Reading a nanobody interface, substitution by substitution

The target is 3-hydroxyacyl-CoA dehydrogenase, or possibly a single domain of it. The binding site runs along one helix and takes in a shorter helix and some neighbouring strands and loops. The binder is a nanobody of 116 residues.

Target sequence: MSVSTTQRLGARPKPKRRLPVRGSGGNSIDVRLVARSIAQAVVEVLAGTRPIQQLAVSLSDDCYFSLQHRAALTREHAAKSRASQRIHLSPMVRSVRVCSISDTICEASVVVAEEHRCRALAIRLELMDDVWQVTALEIG

Starting nanobody: QLQLVESGGGLVQAGGSLRLSCTASGSAASMGWFRQGPGKEREFVAVILVSWGTTYYVDSVKGRFTISRDNAKNTLYLQMNSLKSEDTAVYYCAALTMAEGIRQYWGKGTRVTVSS

Modelled complex:
Amino acid sequence: MSVSTTQRLGARPKPKRRLPVRGSGGNSIDVRLVARSIAQAVVEVLAGTRPIQQLAVSLSDDCYFSLQHRAALTREHAAKSRASQRIHLSPMVRSVRVCSISDTICEASVVVAEEHRCRALAIRLELMDDVWQVTALEIG
Amino acid sequence: QLQLVESGGGLVQAGGSLRLSCTASGSAASMGWFRQGPGKEREFVAVILVSWGTTYYVDSVKGRFTISRDNAKNTLYLQMNSLKSEDTAVYYCAALTMAEGIRQYWGKGTRVTVSS
Repeated sequence: MSVSTTQRLGARPKPKRRLPVRGSGGNSIDVRLVARSIAQAVVEVLAGTRPIQQLAVSLSDDCYFSLQHRAALTREHAAKSRASQRIHLSPMVRSVRVCSISDTICEASVVVAEEHRCRALAIRLELMDDVWQVTALEIG
Repeated sequence: QLQLVESGGGLVQAGGSLRLSCTASGSAASMGWFRQGPGKEREFVAVILVSWGTTYYVDSVKGRFTISRDNAKNTLYLQMNSLKSEDTAVYYCAALTMAEGIRQYWGKGTRVTVSS
């Protein structure tokens, strides 16, 4: 907690921990479901229909701030276009390709259709402290 | 920790219908159904993405199954029509949350048996 006894004197020794094992009895994530959900949420942030704060814990800091910047640019571009007057009905995931790198690292390529364009997203997911997080996010 | 409770499974004759329900103890970004048939791996059936209500289905159930959600009750439904023997499985509710990191939660499952 906020106890001042954590001096610069000592590095905290990390106890030796067992690797967190989720789903050795069957409780792993379904990477395709996660990729679909994240891709739609990202496109919704870009469209201004989802507050980015809902993804604050799901995205690494770099991904979060990059998405925030990209969302500002996307809204600026949309505001200058005639198409910006139209309300998006919903983004629709068209395809998902997944590649499991390891038990704790997966990558996905997702194509999301919007009213007048498709976006390609590349997503890297890593299991960190028993919680999956997006650690790389590329948006086309 | 999100809790998921399924109900509505049972024995039904081929061509019949069943409606599964799943009540979640809190909010989720998406909710869906998976199933595991005898001797098979668990497979995706359907999902609803909560914010827009966008739905996806595995091809083998399109036109026969309808996923829906009551947002106020955090309750997910799967209406299953024109049931076939190959639909026999334990059906699992799943939910994905993103507010505290990406986490997927599973219910205990409800058994559906389709007899000829």

None of these nanobodies has been made or tested, so every structure and outcome is a computed prediction. Residues are numbered sequentially along each chain, without an antibody numbering scheme. Every substitution is in the binder, and each variant is built from the running best and compared with it, beginning with the starting nanobody.

Q: Could Val47 to Leu cost the binder some of its grip on the target?

A: No, the predicted grip stays about as before. Valine rests against target Leu33, and the longer leucine keeps that contact while also reaching target Arg36. The extra reach brings no clear benefit, so Val47 stays.

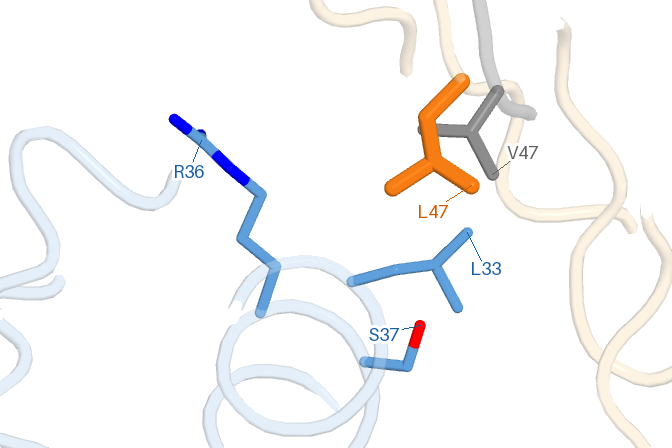
Val47 to Leu, with the old side chain in gray, the new one in orange, and target Leu33, Arg36 and Ser37 in blue. Dashes in these pictures mark polar contacts in a single prediction; a bond that most other predictions lack is treated as absent in the text.

Q: Is Tyr56 to Arg likely to be harmful to binding?

A: Yes, it is predicted to be harmful. The tyrosine lies against target Arg36, Met92 and Val93 and hydrogen bonds to the Val93 backbone. The arginine cannot be placed reliably, but trading a ring for a positive charge beside target Arg36 is plausibly unfavorable. The running best is unchanged.

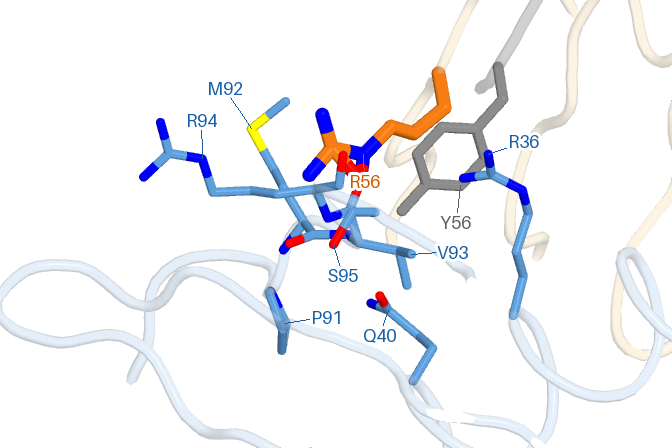
Tyr56 to Arg, near target Arg36, Met92 and Val93.

Q: Would Leu96 to Ser be a gain or a loss for binding?

A: A predicted loss. Leucine makes a hydrophobic contact with target Val34, while the serine's position is uncertain. A small polar side chain probably leaves that greasy patch poorly covered, and Leu96 is kept.

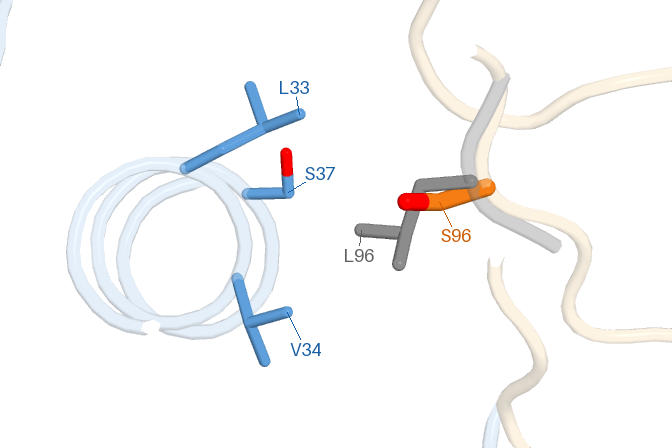
Leu96 to Ser, laid onto the earlier design's pose, with target Leu33, Val34 and Ser37.

Q: Could Trp52 to Ser loosen the binder's hold?

A: Yes, the modelled hold loosens. Tryptophan leans on target Thr49 and Ser90, and no dependable arrangement emerges with serine. The likely cost is the broad ring surface, which serine cannot replace. Trp52 stays.

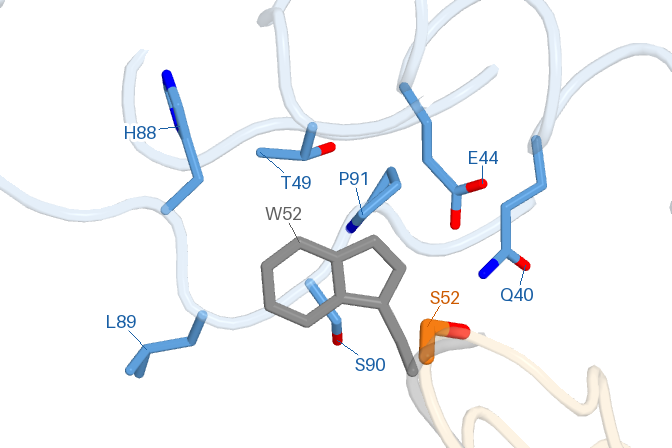
Trp52 to Ser, laid onto the earlier design's pose, with target Gln40, Thr49 and Ser90.

Q: Is Ile102 to Gln likely to hurt binding?

A: Yes, it is expected to hurt. Isoleucine nestles among target Val34, Ile38, Ser58, Trp132 and Gln133, and its backbone hydrogen bonds to that of Trp132. Glutamine's contacts are unresolved, though a polar amide seems a poor match for such a largely hydrophobic hollow. Ile102 remains.

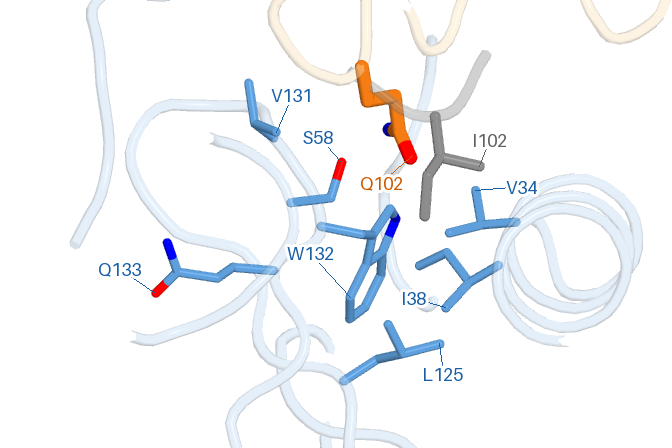
Ile102 to Gln, among target Val34, Ile38, Ser58 and Trp132.

Q: Would Ser51 to Arg together with Leu96 to Thr be a gain or a loss?

A: A loss in predicted binding. Ser51 hydrogen bonds to target Arg50 and Leu96 touches target Val34, whereas neither replacement can be located with confidence. The new arginine may be repelled by Arg50, and threonine may cover Val34 less well, but the two effects cannot be separated. Neither substitution is kept.

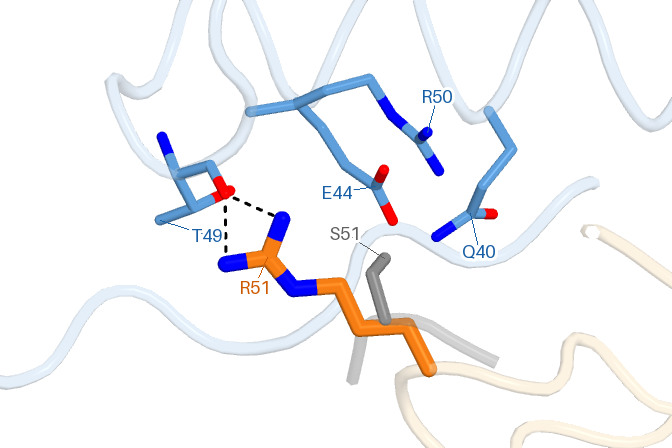
Ser51 to Arg, with target Gln40, Glu44, Thr49 and Arg50.

Q: Could Thr54 to Ser together with Tyr56 to Phe cost the binder some grip?

A: No, the predicted grip tightens. Thr54 sits against target Met92, while serine only grazes target Pro91. Phenylalanine keeps the ring contacts with target Arg36 and Val93, but gives up Met92 and, lacking a hydroxyl, the hydrogen bond to the Val93 backbone.

The binder also shifts. Its Leu49 moves from target Ser37 to Arg36, and its Trp52 settles against target Gln40, adding a hydrogen bond from its own backbone. Binder Phe34 leaves target Leu33, and binder Ile102 loses its backbone bond to target Trp132. The new seating may explain the improvement, though neither substitution can take the credit alone. Both enter the running best.

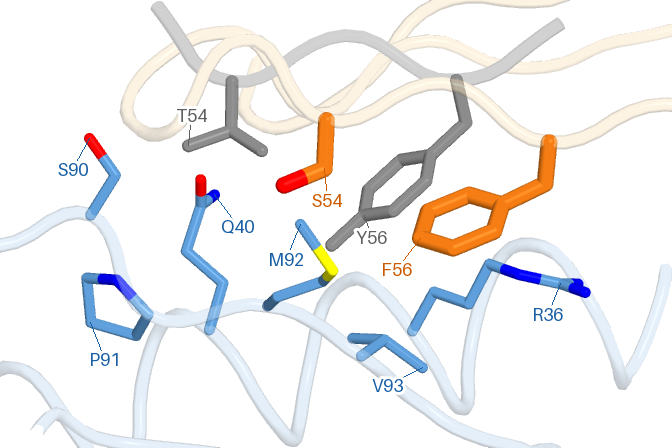
Tyr56 to Phe and Thr54 to Ser, with target Arg36, Pro91, Met92 and Val93.

Q: Is Ala29 to Asp likely to be harmful to binding?

A: No, it is predicted to be highly beneficial. Aspartate preserves alanine's backbone hydrogen bond to target Gln40 and adds a salt bridge with target Arg50. That charge pairing appears to outweigh the loss of binder Leu49's contact with target Gln40 and binder Trp52's hydrogen bond to target Glu44. Asp29 is carried forward.

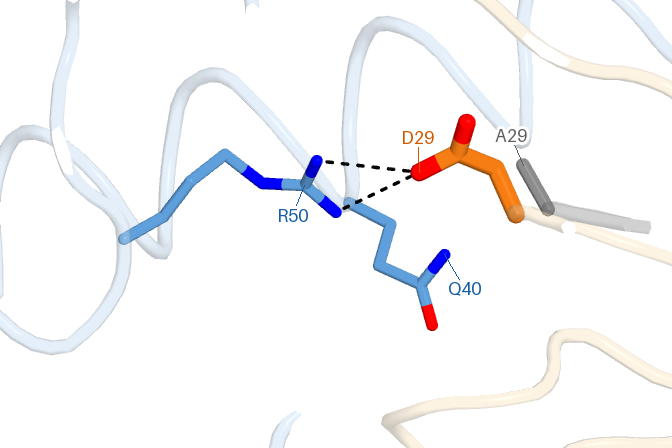
Ala29 to Asp, beside target Gln40 and Arg50.

Q: Would Asp29 to Gln be a gain or a loss for binding?

A: A large predicted loss. Glutamine still hydrogen bonds to target Arg50, but the salt bridge and the backbone bond to target Gln40 disappear, and binder Trp52 loses touch with target Met92. With neutral alanine and glutamine both far behind aspartate, the negative charge seems to matter. Asp29 stays.

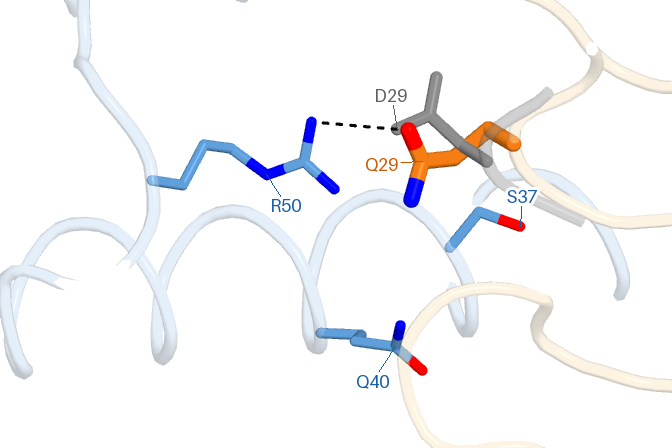
Asp29 to Gln, with target Ser37, Gln40 and Arg50.

Q: Could Gly101 to Phe weaken the binder's grip?

A: Yes, the computed grip loosens sharply. Glycine just brushes target Val57, Ser58 and Val131, and the prediction cannot settle where the phenylalanine goes. There may be no room for a ring, or the binder's loop may need a backbone shape that glycine adopts most easily. The variant is set aside.

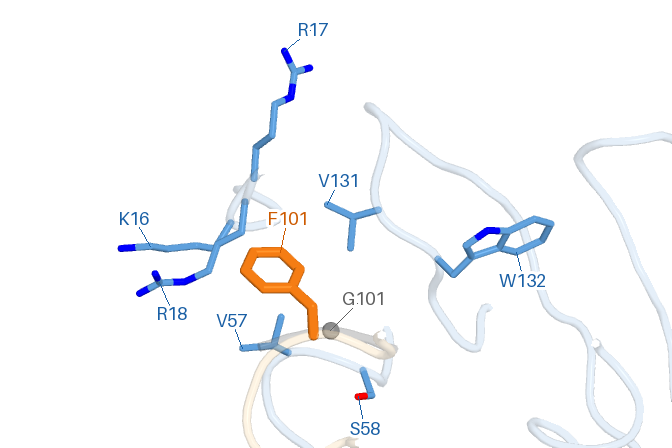
Gly101 to Phe, near target Val57, Ser58, Val131 and Trp132.

Q: Is Leu49 to Phe likely to harm binding?

A: Yes, the predicted harm is large. Leucine touches target Arg36, and phenylalanine extends this to target Ser37 and Gln40. The binder shifts, bringing its Phe34 onto target Leu33 and its Trp52 into contact and a hydrogen bond with target Glu44. However, binder Asp29 and Ser51 both lose their backbone hydrogen bonds to target Gln40, and Ser51 no longer rests against it. The bulkier ring seems to pry apart interactions worth more than those it adds, and Leu49 stays.

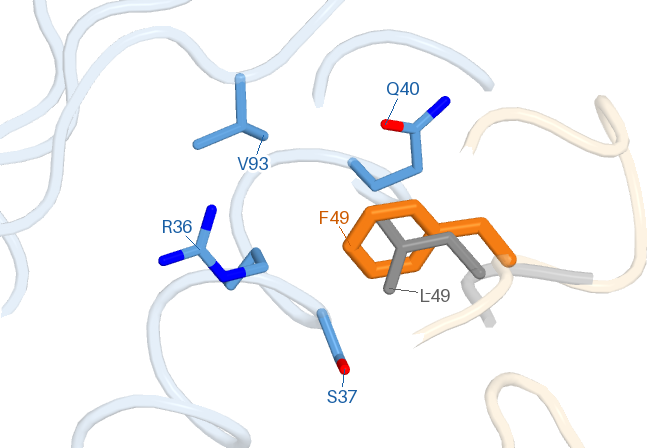
Leu49 to Phe, with target Arg36, Ser37, Gln40 and Val93.

Q: Would Ser51 to Glu be a gain or a loss?

A: A large loss in modelled binding. In the running best, serine lies against target Gln40, bonds to it through the binder backbone, and hydrogen bonds to target Glu44. Glutamate gives these up and presses a negative charge against Glu44. Repulsion probably adds to the cost, and binder Leu49's regained contact with target Gln40 does not make up for it. Ser51 is kept.

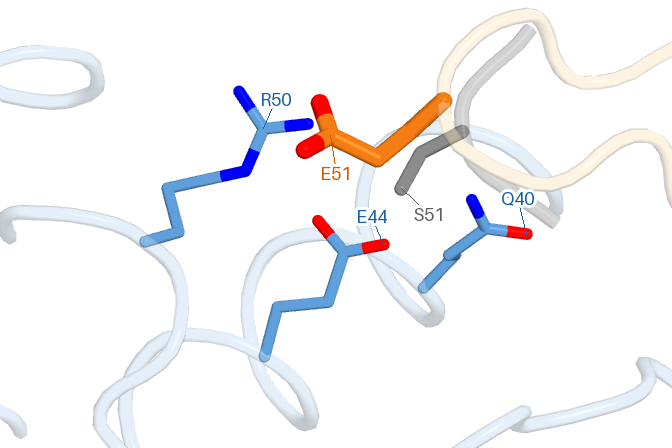
Ser51 to Glu, with target Gln40, Glu44 and Arg50.

Q: Could Ser54 to Arg together with Leu96 to Asp cost the binder some of its hold?

A: Yes, the predicted hold is much weaker. Ser54 only skims target Pro91 and Met92, while Leu96 now covers target Leu33 and Val34. Neither new residue has a trustworthy position. A charge on that hydrophobic patch is a reasonable suspect, given the earlier result with serine at binder position 96, but the arginine may contribute too. Both are dropped.

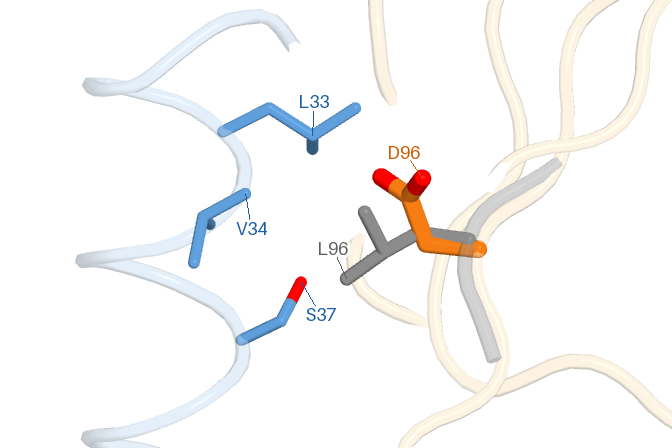
Leu96 to Asp, laid onto the earlier design's pose, with target Leu33, Val34 and Ser37.

Q: Is Leu49 to Tyr likely to be harmful to binding?

A: Yes, it is expected to be very harmful. Like phenylalanine, tyrosine spreads from target Arg36 onto Ser37 and Gln40 and displaces the binder. Binder Phe34 gains target Leu33, and binder Trp52 gains target Glu44 and Leu89, but the same links from binder Asp29 and Ser51 to target Gln40 break. The shared pattern points to ring bulk as the cause. Leu49 remains.

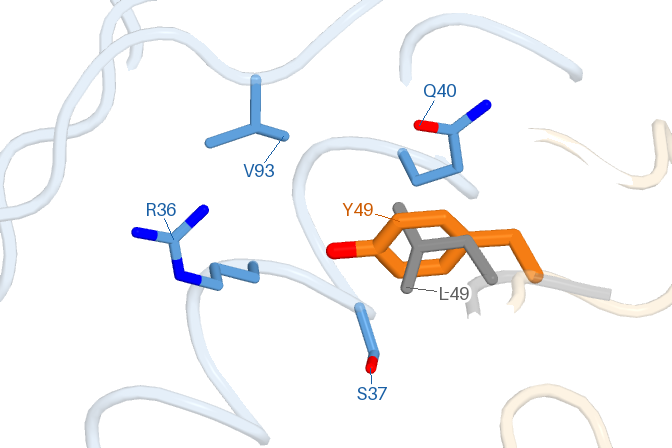
Leu49 to Tyr, with target Arg36, Ser37, Gln40 and Val93.

Q: Would Trp52 to Asn be a gain or a loss for binding?

A: A large predicted loss. Tryptophan now fits among target Gln40, Val43, Pro91, Met92 and Val112, with a backbone hydrogen bond to Gln40. Asparagine instead touches target Ser90 and bonds to the Pro91 backbone. The binder moves, and although its Leu49 reaches target Gln40, its Asp29 and Ser51 lose their bonds to that residue. As with serine, a small polar side chain apparently cannot do the ring's job. Trp52 stays.

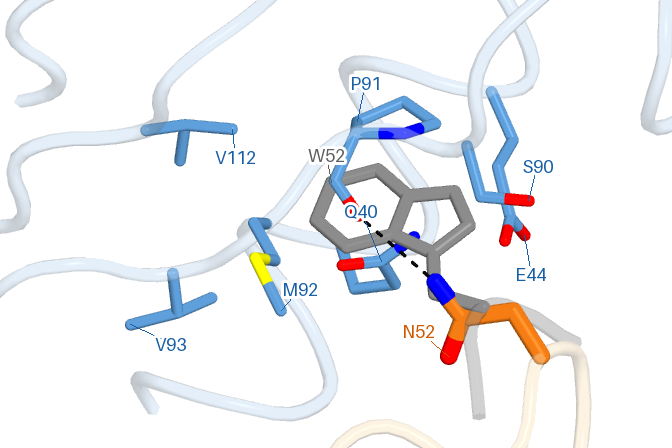
Trp52 to Asn, with target Gln40, Ser90, Pro91, Met92 and Val112.

Q: Could Gly101 to Val cost the binder some grip?

A: Yes, the modelled grip loosens greatly. Glycine sits at the edge of target Val57, Ser58 and Val131, and valine's placement is too uncertain for contacts to explain the result. Since valine is much smaller than phenylalanine, even modest bulk may crowd this spot or strain the loop. Gly101 is kept.

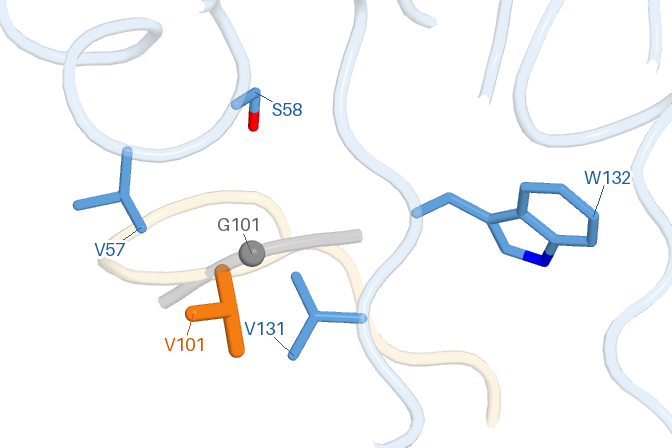
Gly101 to Val, with target Val57, Ser58, Val131 and Trp132.

Q: Is Met98 to Leu likely to hurt binding?

A: No, it is predicted to help. Both side chains lie against target Ser37, Ile38 and Leu55, with the same backbone hydrogen bond to target Ser58. Elsewhere, binder Trp52 regains its hydrogen bond to target Glu44. The local contacts do not explain the gain, though the less flexible leucine may fit at a lower cost. Leu98 joins the running best.

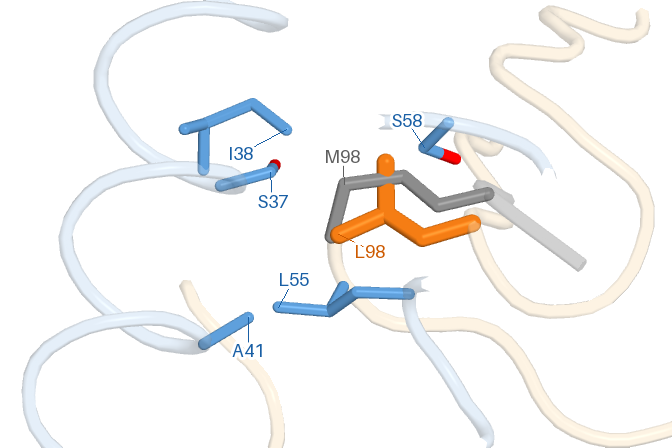
Met98 to Leu, with target Ser37, Ile38, Leu55 and Ser58.

The best design overall combines Ala29 to Asp, Thr54 to Ser, Tyr56 to Phe and Met98 to Leu. It ranks far above the starting nanobody in predicted binding, and its interface is modelled with confidence.

Final nanobody: QLQLVESGGGLVQAGGSLRLSCTASGSADSMGWFRQGPGKEREFVAVILVSWGSTFYVDSVKGRFTISRDNAKNTLYLQMNSLKSEDTAVYYCAALTLAEGIRQYWGKGTRVTVSS

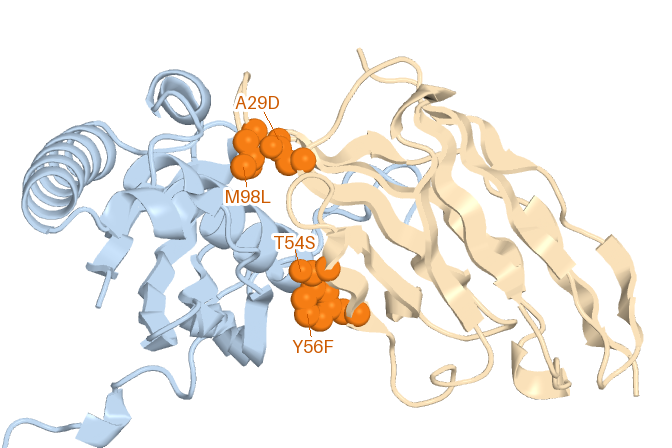
The whole final complex, with the target in pale blue, the binder in pale orange, and side chains that differ from the start as orange spheres.

For this target, the predictions favor a polar network flanked by hydrophobic contacts. The network calls for aspartate at binder position 29 to pair with target Arg50, and a small hydrogen bonding serine at 51 beside target Glu44. The backbones of binder residues 29, 51 and 52 all bond to target Gln40.

Around it, the predictions favor tryptophan at binder position 52, against target Val43, Pro91, Met92 and Val112, and an aromatic ring at 56, against target Arg36 and Val93. Phenylalanine serves there in combination with binder Ser54. Aliphatic side chains suit binder positions 96, 98 and 102, where two leucines and an isoleucine cover target Leu33, Val34, Ile38, Leu55 and Trp132.

In the binder, they disfavor polar replacements at 52, 96 and 102, arginine at 56, glutamate at 51, aromatic rings in place of Leu49, and added bulk at Gly101. Extra contacts appear to be a poor trade when they come at the expense of the hydrogen bonds to target Gln40.